Nanobody mutants against a GIY-YIG domain-containing protein

The surface that the nanobody covered on this GIY-YIG domain-containing protein was mostly helical, with a strand along one side, and mixed leucines and tyrosines with charged, mainly basic residues. All structures and binding effects described here came from computation, and none was measured.

Target sequence: MPTKRPGRYWAYLLQCADGTYYAGSTNDVAGRIRLHNAGRGAKYVRGRAPASLVYMKRYHSCSTAMAAEWRLKRLTRREKMRLALAYKRVKHGAPLHY

Starting nanobody: DVQLVESGGGLVQPGGSLRLSCAASGRTSSNNPMGWFRQAPGKAREFVVAIMGDKILNDAVSLEGRFTISRDNAKNTVYLQINSLRPEDTAVYYCASGLPGLFPITSDESDYVYWGQGTLVTVSS

Modelled complex:
Amino acid sequence: MPTKRPGRYWAYLLQCADGTYYAGSTNDVAGRIRLHNAGRGAKYVRGRAPASLVYMKRYHSCSTAMAAEWRLKRLTRREKMRLALAYKRVKHGAPLHY
Amino acid sequence: DVQLVESGGGLVQPGGSLRLSCAASGRTSSNNPMGWFRQAPGKAREFVVAIMGDKILNDAVSLEGRFTISRDNAKNTVYLQINSLRPEDTAVYYCASGLPGLFPITSDESDYVYWGQGTLVTVSS
Repeated sequence: MPTKRPGRYWAYLLQCADGTYYAGSTNDVAGRIRLHNAGRGAKYVRGRAPASLVYMKRYHSCSTAMAAEWRLKRLTRREKMRLALAYKRVKHGAPLHY
Repeated sequence: DVQLVESGGGLVQPGGSLRLSCAASGRTSSNNPMGWFRQAPGKAREFVVAIMGDKILNDAVSLEGRFTISRDNAKNTVYLQINSLRPEDTAVYYCASGLPGLFPITSDESDYVYWGQGTLVTVSS
């Protein structure tokens, strides 16, 4: 069973049911996505569920993960799509389903 | 969108040298990270080297002086010089490009969003 290391944070991108993207950061990706899809997360995602994880990247600090989230939010929709496609090809796994 | 075309692959003898080229078309600049990856038969694709602006990121084990990246911004072309070639360098070499300003220069394949079709380098004794 993997032990979660102190200072593990992620920036992530979700694709919502309407095809739009949501960017966030968290120390618990699986839990955060479950909250989003249960209607207990961000308002943006609540009206657009279900959302699936299409990109994530780990950071050692909250501040670096939040900076990465900010950069993800500034991407165009086309750039977010390209990033999601590149991630899918490399990881080969289905988006995490929570 | 960006298109990448690699060239310069071929058959070489061990100890030889080869220069690969990656011509980029579309909107690119020195702020786009450009990287070289390679995939040997039956193996996962692996990072070789990347350049973004004046920064270079190397894989220290595989790049002990044998792999050098350079960029000609006027030609929108990135080069990979491979010296002292060994049979284990046999692979398809891919050029890849990331989004400008997205992240620090990286070896993470998932951050490279445009890919060429690759050029084969064969080193045979």

Numbering is sequential along each chain, rather than by an antibody scheme. Every change was made in the nanobody, on the best design so far, called the template. Its starting contacts came from CDR3, the third binding loop, apart from salt bridges between framework Asp1 and the target's Arg78 and Arg82.

The first mutant had threonine in place of Asp111 and arginine in place of Tyr112, both in CDR3. Predicted affinity was much lower, and no reliable pose emerged. Asp111 had hydrogen-bonded to the target's Tyr55 and formed a salt bridge with its Lys57, whereas Tyr112 had only grazed its Ala86. Removing an acid and adding a base probably suited this positive surface poorly.

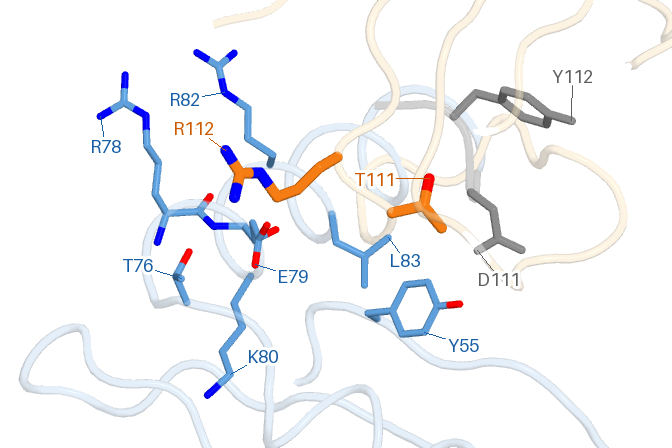
Thr111 and Arg112 overlaid on the earlier pose near target Tyr55, Glu79 and Arg82, with old side chains gray, new ones orange and target residues blue. Dashes in these pictures mark polar contacts in a single prediction; the text goes by what most predictions agree on, which may be fewer bonds.

Tyrosine in place of CDR3 Leu102, with arginine in place of Asp111, was computed to be highly unfavorable. The binder could not be placed with confidence. Leu102 had rested against the target's Arg71, Leu75 and Leu83, where a ring might crowd, and Arg111 would have brought a like charge toward target Lys57.

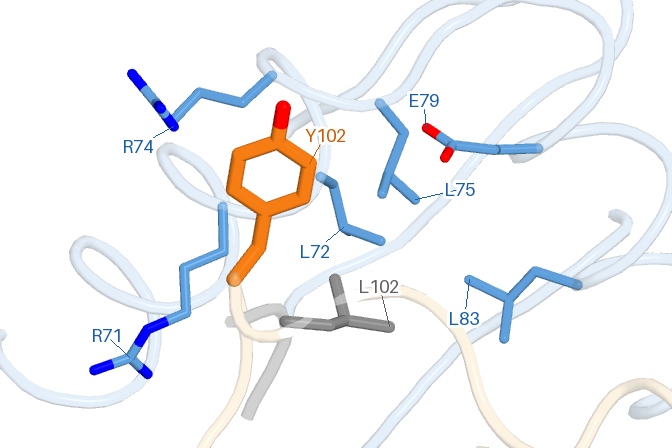
Tyrosine in place of Leu102, with target Arg71, Leu75 and Leu83.

With glutamine in place of Gly101 and alanine in place of Ser110, both in CDR3, the modelled interface improved. Gln101 only brushed target Arg71, as glycine had. Ala110 kept the serine's packing against target Tyr87 and Val90, nonpolar neighbors that may prefer a methyl group, and binder Thr106 gained a hydrogen bond to target Lys57. Neither change could be credited alone, and both entered the template.

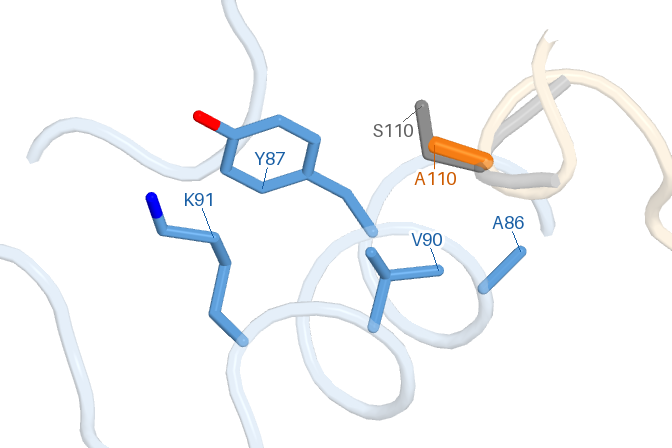
Alanine in place of Ser110, with target Tyr87 and Val90.

Next came threonine in place of CDR1 Asn32 and tyrosine in place of Asp111. Predicted binding was far weaker, with no dependable pose. Asn32 had made no lasting contact, so the evident cost was the aspartate's salt bridge to target Lys57, though an indirect effect from CDR1 remained possible.

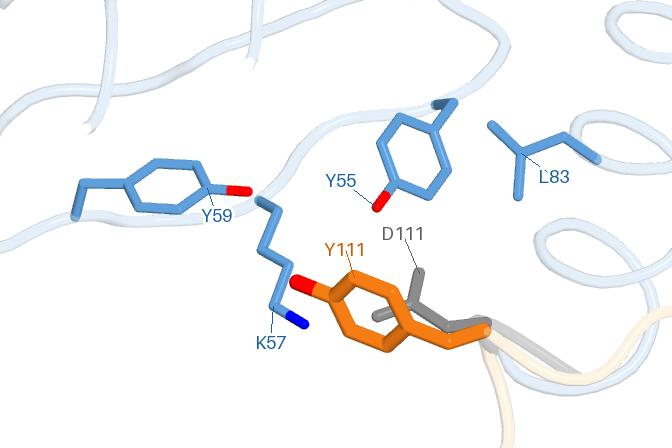
Tyrosine in place of Asp111, overlaid on the earlier pose near target Tyr55 and Lys57.

Aspartate in place of CDR3 Pro104, together with tyrosine in place of Asp111, was predicted to destabilize the complex greatly. The pose was again uncertain. Pro104 had hardly reached target Arg71, and the acid introduced there evidently did not make up for the one removed from beside target Lys57 in this loop.

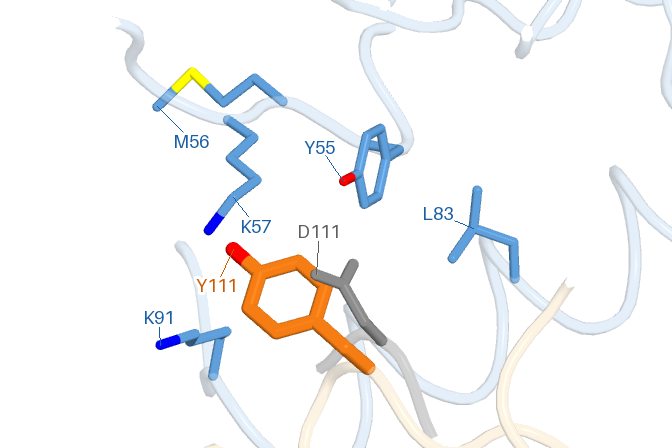
Tyrosine in place of Asp111, with target Tyr55, Met56 and Lys57.

The following mutant combined proline in place of Phe103, aspartate in place of Pro104 and phenylalanine in place of Tyr112. Predicted affinity was higher, and the pose shifted. Phe103 had packed against the target's Tyr55, Tyr59 and Ala68; Pro103 kept the latter two and added Thr64. Asp104 had no stable partner, and Phe112 stayed peripheral. Binder Thr106 lost its hydrogen bond, but the Pro100 backbone gained one to target Arg71, and Gln101 settled against target Leu72 and Leu83. Moving the proline may have reshaped the loop. All three changes were carried forward.

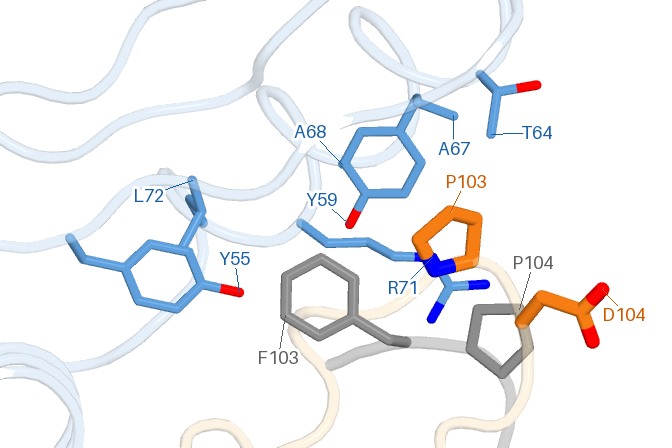
Proline in place of Phe103 and aspartate in place of Pro104, with target Tyr59, Thr64 and Ala68.

Tryptophan in place of both Leu99 and Tyr114 in CDR3, plus tyrosine in place of Asp111, made the modelled interface deteriorate severely. No trustworthy pose remained. Leu99 had fitted against target Leu75 and Glu79, and Tyr114 against target Arg82, so three larger side chains may have overfilled the contact.

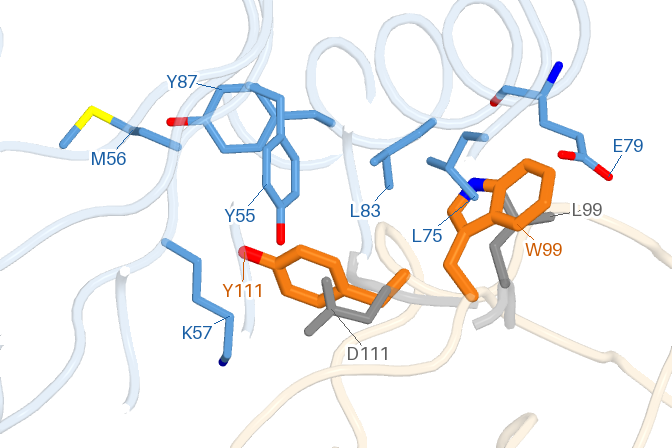
Tryptophan in place of Leu99 and tyrosine in place of Asp111, with target Tyr55, Lys57, Leu75 and Glu79.

Serine in place of both CDR1 Arg27 and Leu99 gave much weaker predicted binding and an unresolved pose. Arg27 had formed a salt bridge with target Glu79, and Leu99 had covered that residue and Leu75. A small polar side chain could presumably do neither job.

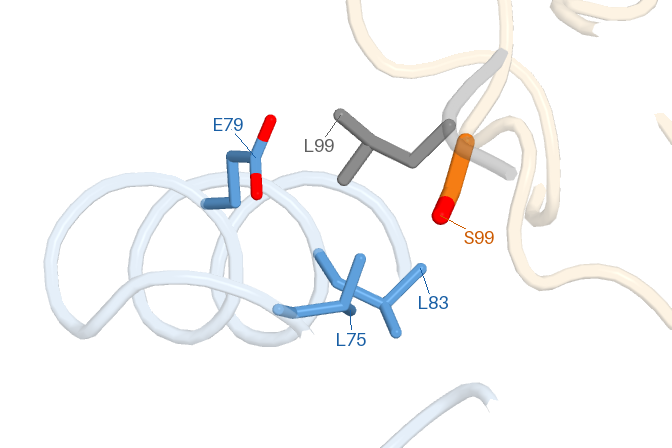
Serine in place of Leu99, overlaid on the earlier pose near target Leu75, Glu79 and Leu83.

Threonine in place of CDR2 Ile56, glutamate in place of Pro100 and phenylalanine in place of Pro103 were together computed to be unfavorable. Position 56 had no steady contact either way. Glu100 lost the proline's contacts with target Arg71 and Leu75, Phe103 held none of Pro103's packing, and Gln101 left the target's leucines. Without both prolines, this stretch seemed to lift away.

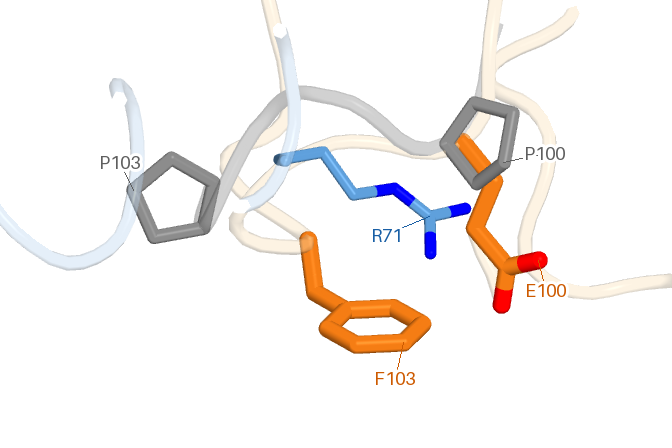
Glutamate in place of Pro100 and phenylalanine in place of Pro103 near target Arg71, with the old binder overlaid on the new pose.

For tyrosine in place of Asp111 with isoleucine in place of CDR3 Val113, predicted affinity was far lower and the binding mode unclear. Val113 had nestled among the target's Arg82, Leu83 and Ala86. An extra carbon may not have fitted there, but the aspartate's bonds were removed at the same time.

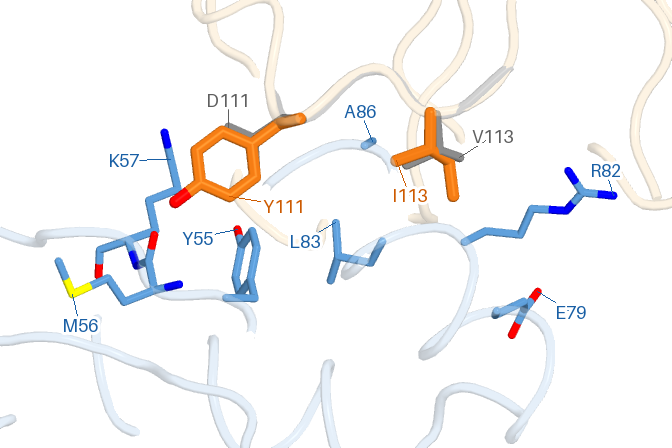
Tyr111 and Ile113 overlaid on the earlier pose near target Lys57, Arg82, Leu83 and Ala86.

Aspartate in place of Leu102 and glutamate in place of Val113 were predicted to destabilize the complex severely, leaving no credible pose. Leu102 had by now been packing on target Lys57, and Val113 on the helix around target Leu83. Despite the basic neighbors, burying acids at these packing positions was probably costly.

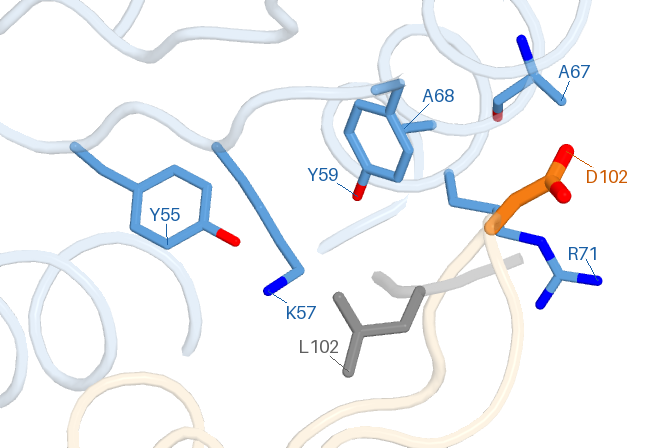
Aspartate in place of Leu102, overlaid on the earlier pose near target Tyr55, Lys57 and Arg71.

With glycine in place of Leu99 and histidine in place of CDR3 Asp108, the modelled interface deteriorated sharply and no pose was convincing. Glycine left nothing to cover target Leu75 and Glu79, while histidine could not reproduce the salt bridge from Asp108 to target Lys57. Either loss could have been responsible.

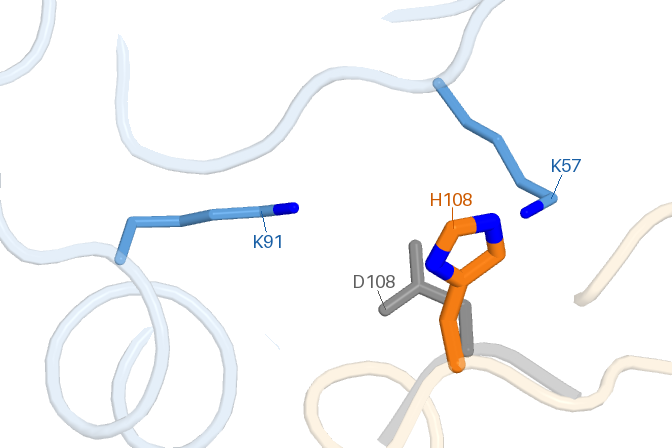
Histidine in place of Asp108, overlaid on the earlier pose near target Lys57 and Lys91.

Another mutant carried leucine in place of Pro100, valine in place of Leu102 and asparagine in place of Asp111. Predicted binding was weaker, in a shifted pose. Leu100 packed on the target's Tyr55, Arg71 and Leu72 but lost the backbone hydrogen bond. Val102 still touched target Lys57, and Asn111 hydrogen-bonded to it without a salt bridge. Binder Leu99 and Gln101 both left target Leu75, suggesting that the new packing cost more than it supplied.

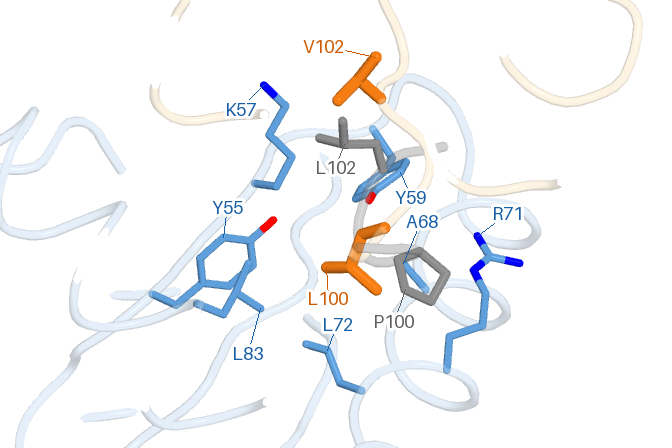
Leu100 and Val102 near target Tyr55, Lys57, Arg71 and Leu72, with the old binder overlaid on the new pose.

Restoring glycine in place of Gln101 and proline in place of Asp104 was computed to be strongly unfavorable. Gln101 had packed against the target's Leu72, Leu75 and Leu83, whereas glycine offered only a backbone hydrogen bond to its Arg71, which Pro104 just grazed. Binder Leu102 moved from target Lys57 to Arg71 and Leu75, and Pro103 left target Tyr59. Lost glutamine packing and adjacent prolines were both plausible causes.

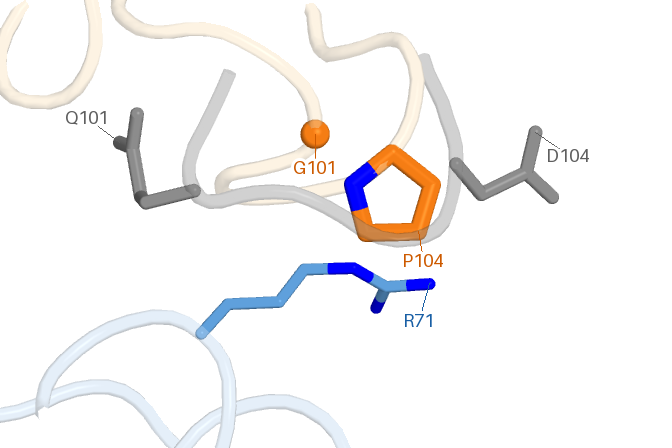
Gly101 and Pro104 near target Arg71, with the old binder overlaid on the new pose.

Arginine in place of Pro100, with tyrosine in place of Asp111, was predicted to stabilize the complex. Arg100 kept no steady contact, giving up the proline's hold on target Arg71 and Leu75. Tyr111 traded the aspartate's bonds for packing against the target's Tyr55, Met56, Lys57 and Tyr87, plus a hydrogen bond to the Met56 backbone. Binder Gln101 now hydrogen-bonded to target Glu79, and Leu102 moved onto target Arg71 and Leu72. Since Tyr111 had fared badly with other partners, replacing Pro100 may have let the loop accommodate it. Both changes joined the template.

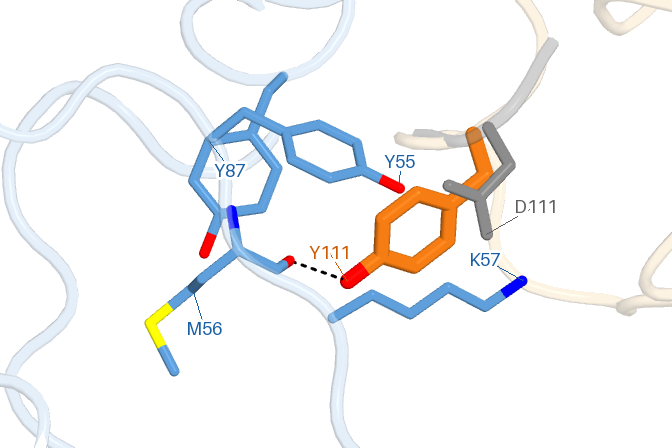
Tyrosine in place of Asp111, with target Tyr55, Met56, Lys57 and Tyr87.

Tryptophan in place of Asp108, glutamate in place of Tyr111 and serine in place of Val113 gave much lower predicted affinity, without a reliable pose. Asp108 had by then paired with target Lys91. An acid at 111 apparently could not offset losing that salt bridge, the aromatic packing and the valine's nonpolar contacts together.

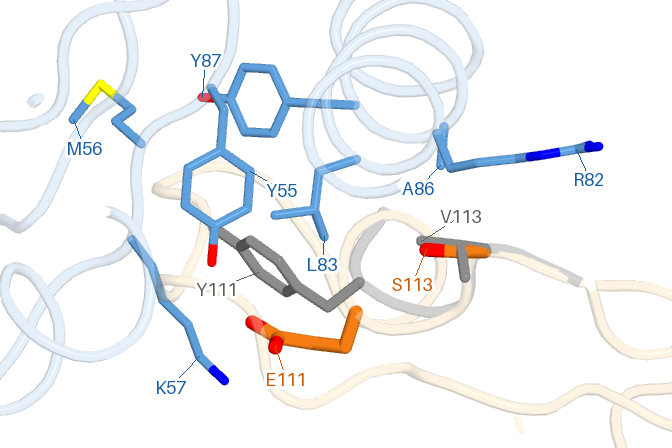
Glu111 and Ser113 overlaid on the earlier pose near target Tyr55, Lys57, Leu83 and Tyr87.

Tyrosine in place of Asp104, glutamine in place of Tyr111 and alanine in place of Phe112 made predicted binding far weaker and the placement uncertain. In this template Asp104 had formed a salt bridge with target Lys57 and a hydrogen bond with Tyr59. Losing these and the ring at 111 probably mattered more than trimming the peripheral Phe112.

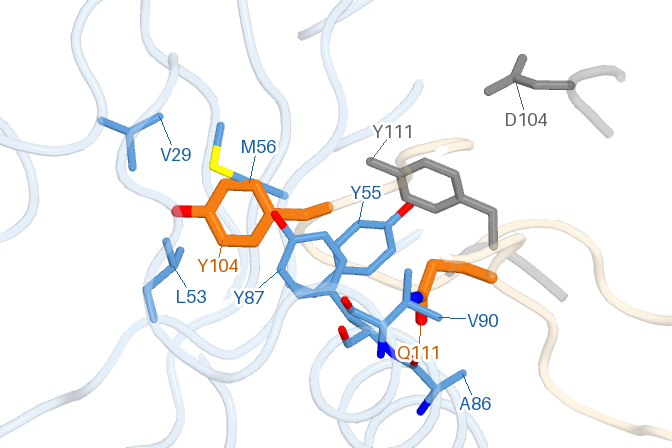
Tyr104 and Gln111 overlaid on the earlier pose near target Tyr55, Met56 and Tyr87.

With isoleucine in place of Leu102, leucine in place of Phe112 and alanine in place of Val113, the modelled interface deteriorated greatly, and no pose could be trusted. Leu102 and Val113 had both packed on target Leu83, while Phe112 made only glancing contact. All three positions stayed nonpolar, which suggested that shape and size mattered too.

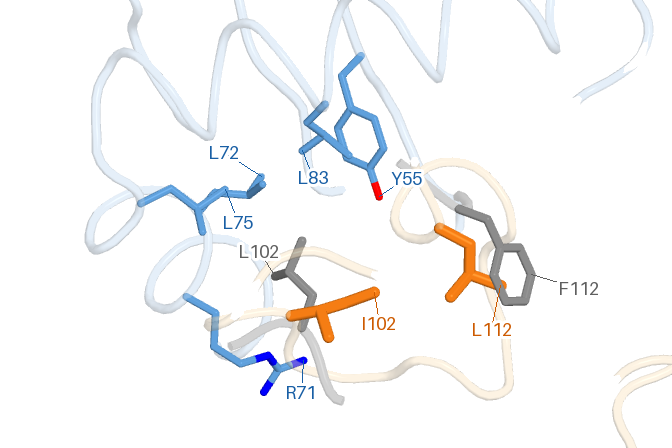
Isoleucine in place of Leu102 and leucine in place of Phe112, with target Arg71, Leu72 and Leu83.

The best design was the template carrying Arg100, Gln101, Pro103, Asp104, Ala110, Tyr111 and Phe112. Its predicted affinity was much higher than the starting nanobody's, and its interface was modelled with confidence.

Final nanobody: DVQLVESGGGLVQPGGSLRLSCAASGRTSSNNPMGWFRQAPGKAREFVVAIMGDKILNDAVSLEGRFTISRDNAKNTVYLQINSLRPEDTAVYYCASGLRQLPDITSDEAYFVYWGQGTLVTVSS

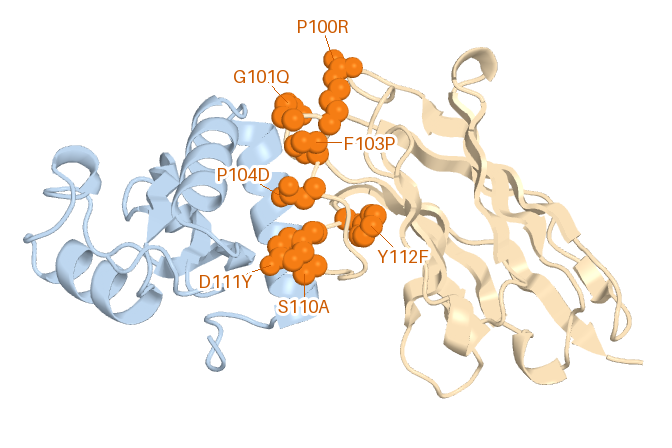
The whole final complex, with the target pale blue, the binder pale orange and side chains differing from the start as orange spheres.

The predictions favored a CDR3 with closely fitted nonpolar side chains, Leu99, Leu102 and Val113, around target Leu83 and its helical neighbors. Gln101 added packing on target Leu75 and a hydrogen bond to Glu79, and a small Ala110 lay against target Tyr87 and Val90. Tyrosine at 111 suited the target's strand, but was favored only in a loop with Arg100 and Asp104. Acids served the basic rim, with binder Asp1 meeting target Arg78 and Arg82, Asp104 meeting Lys57, Glu109 meeting Arg89 and Asp108 meeting Lys91. Because changes always came in groups, these individual roles remained inferences. The predictions argued against resizing the nonpolar anchors or making them polar, leaving target Lys57 without an acidic partner, and putting positive charge at 111.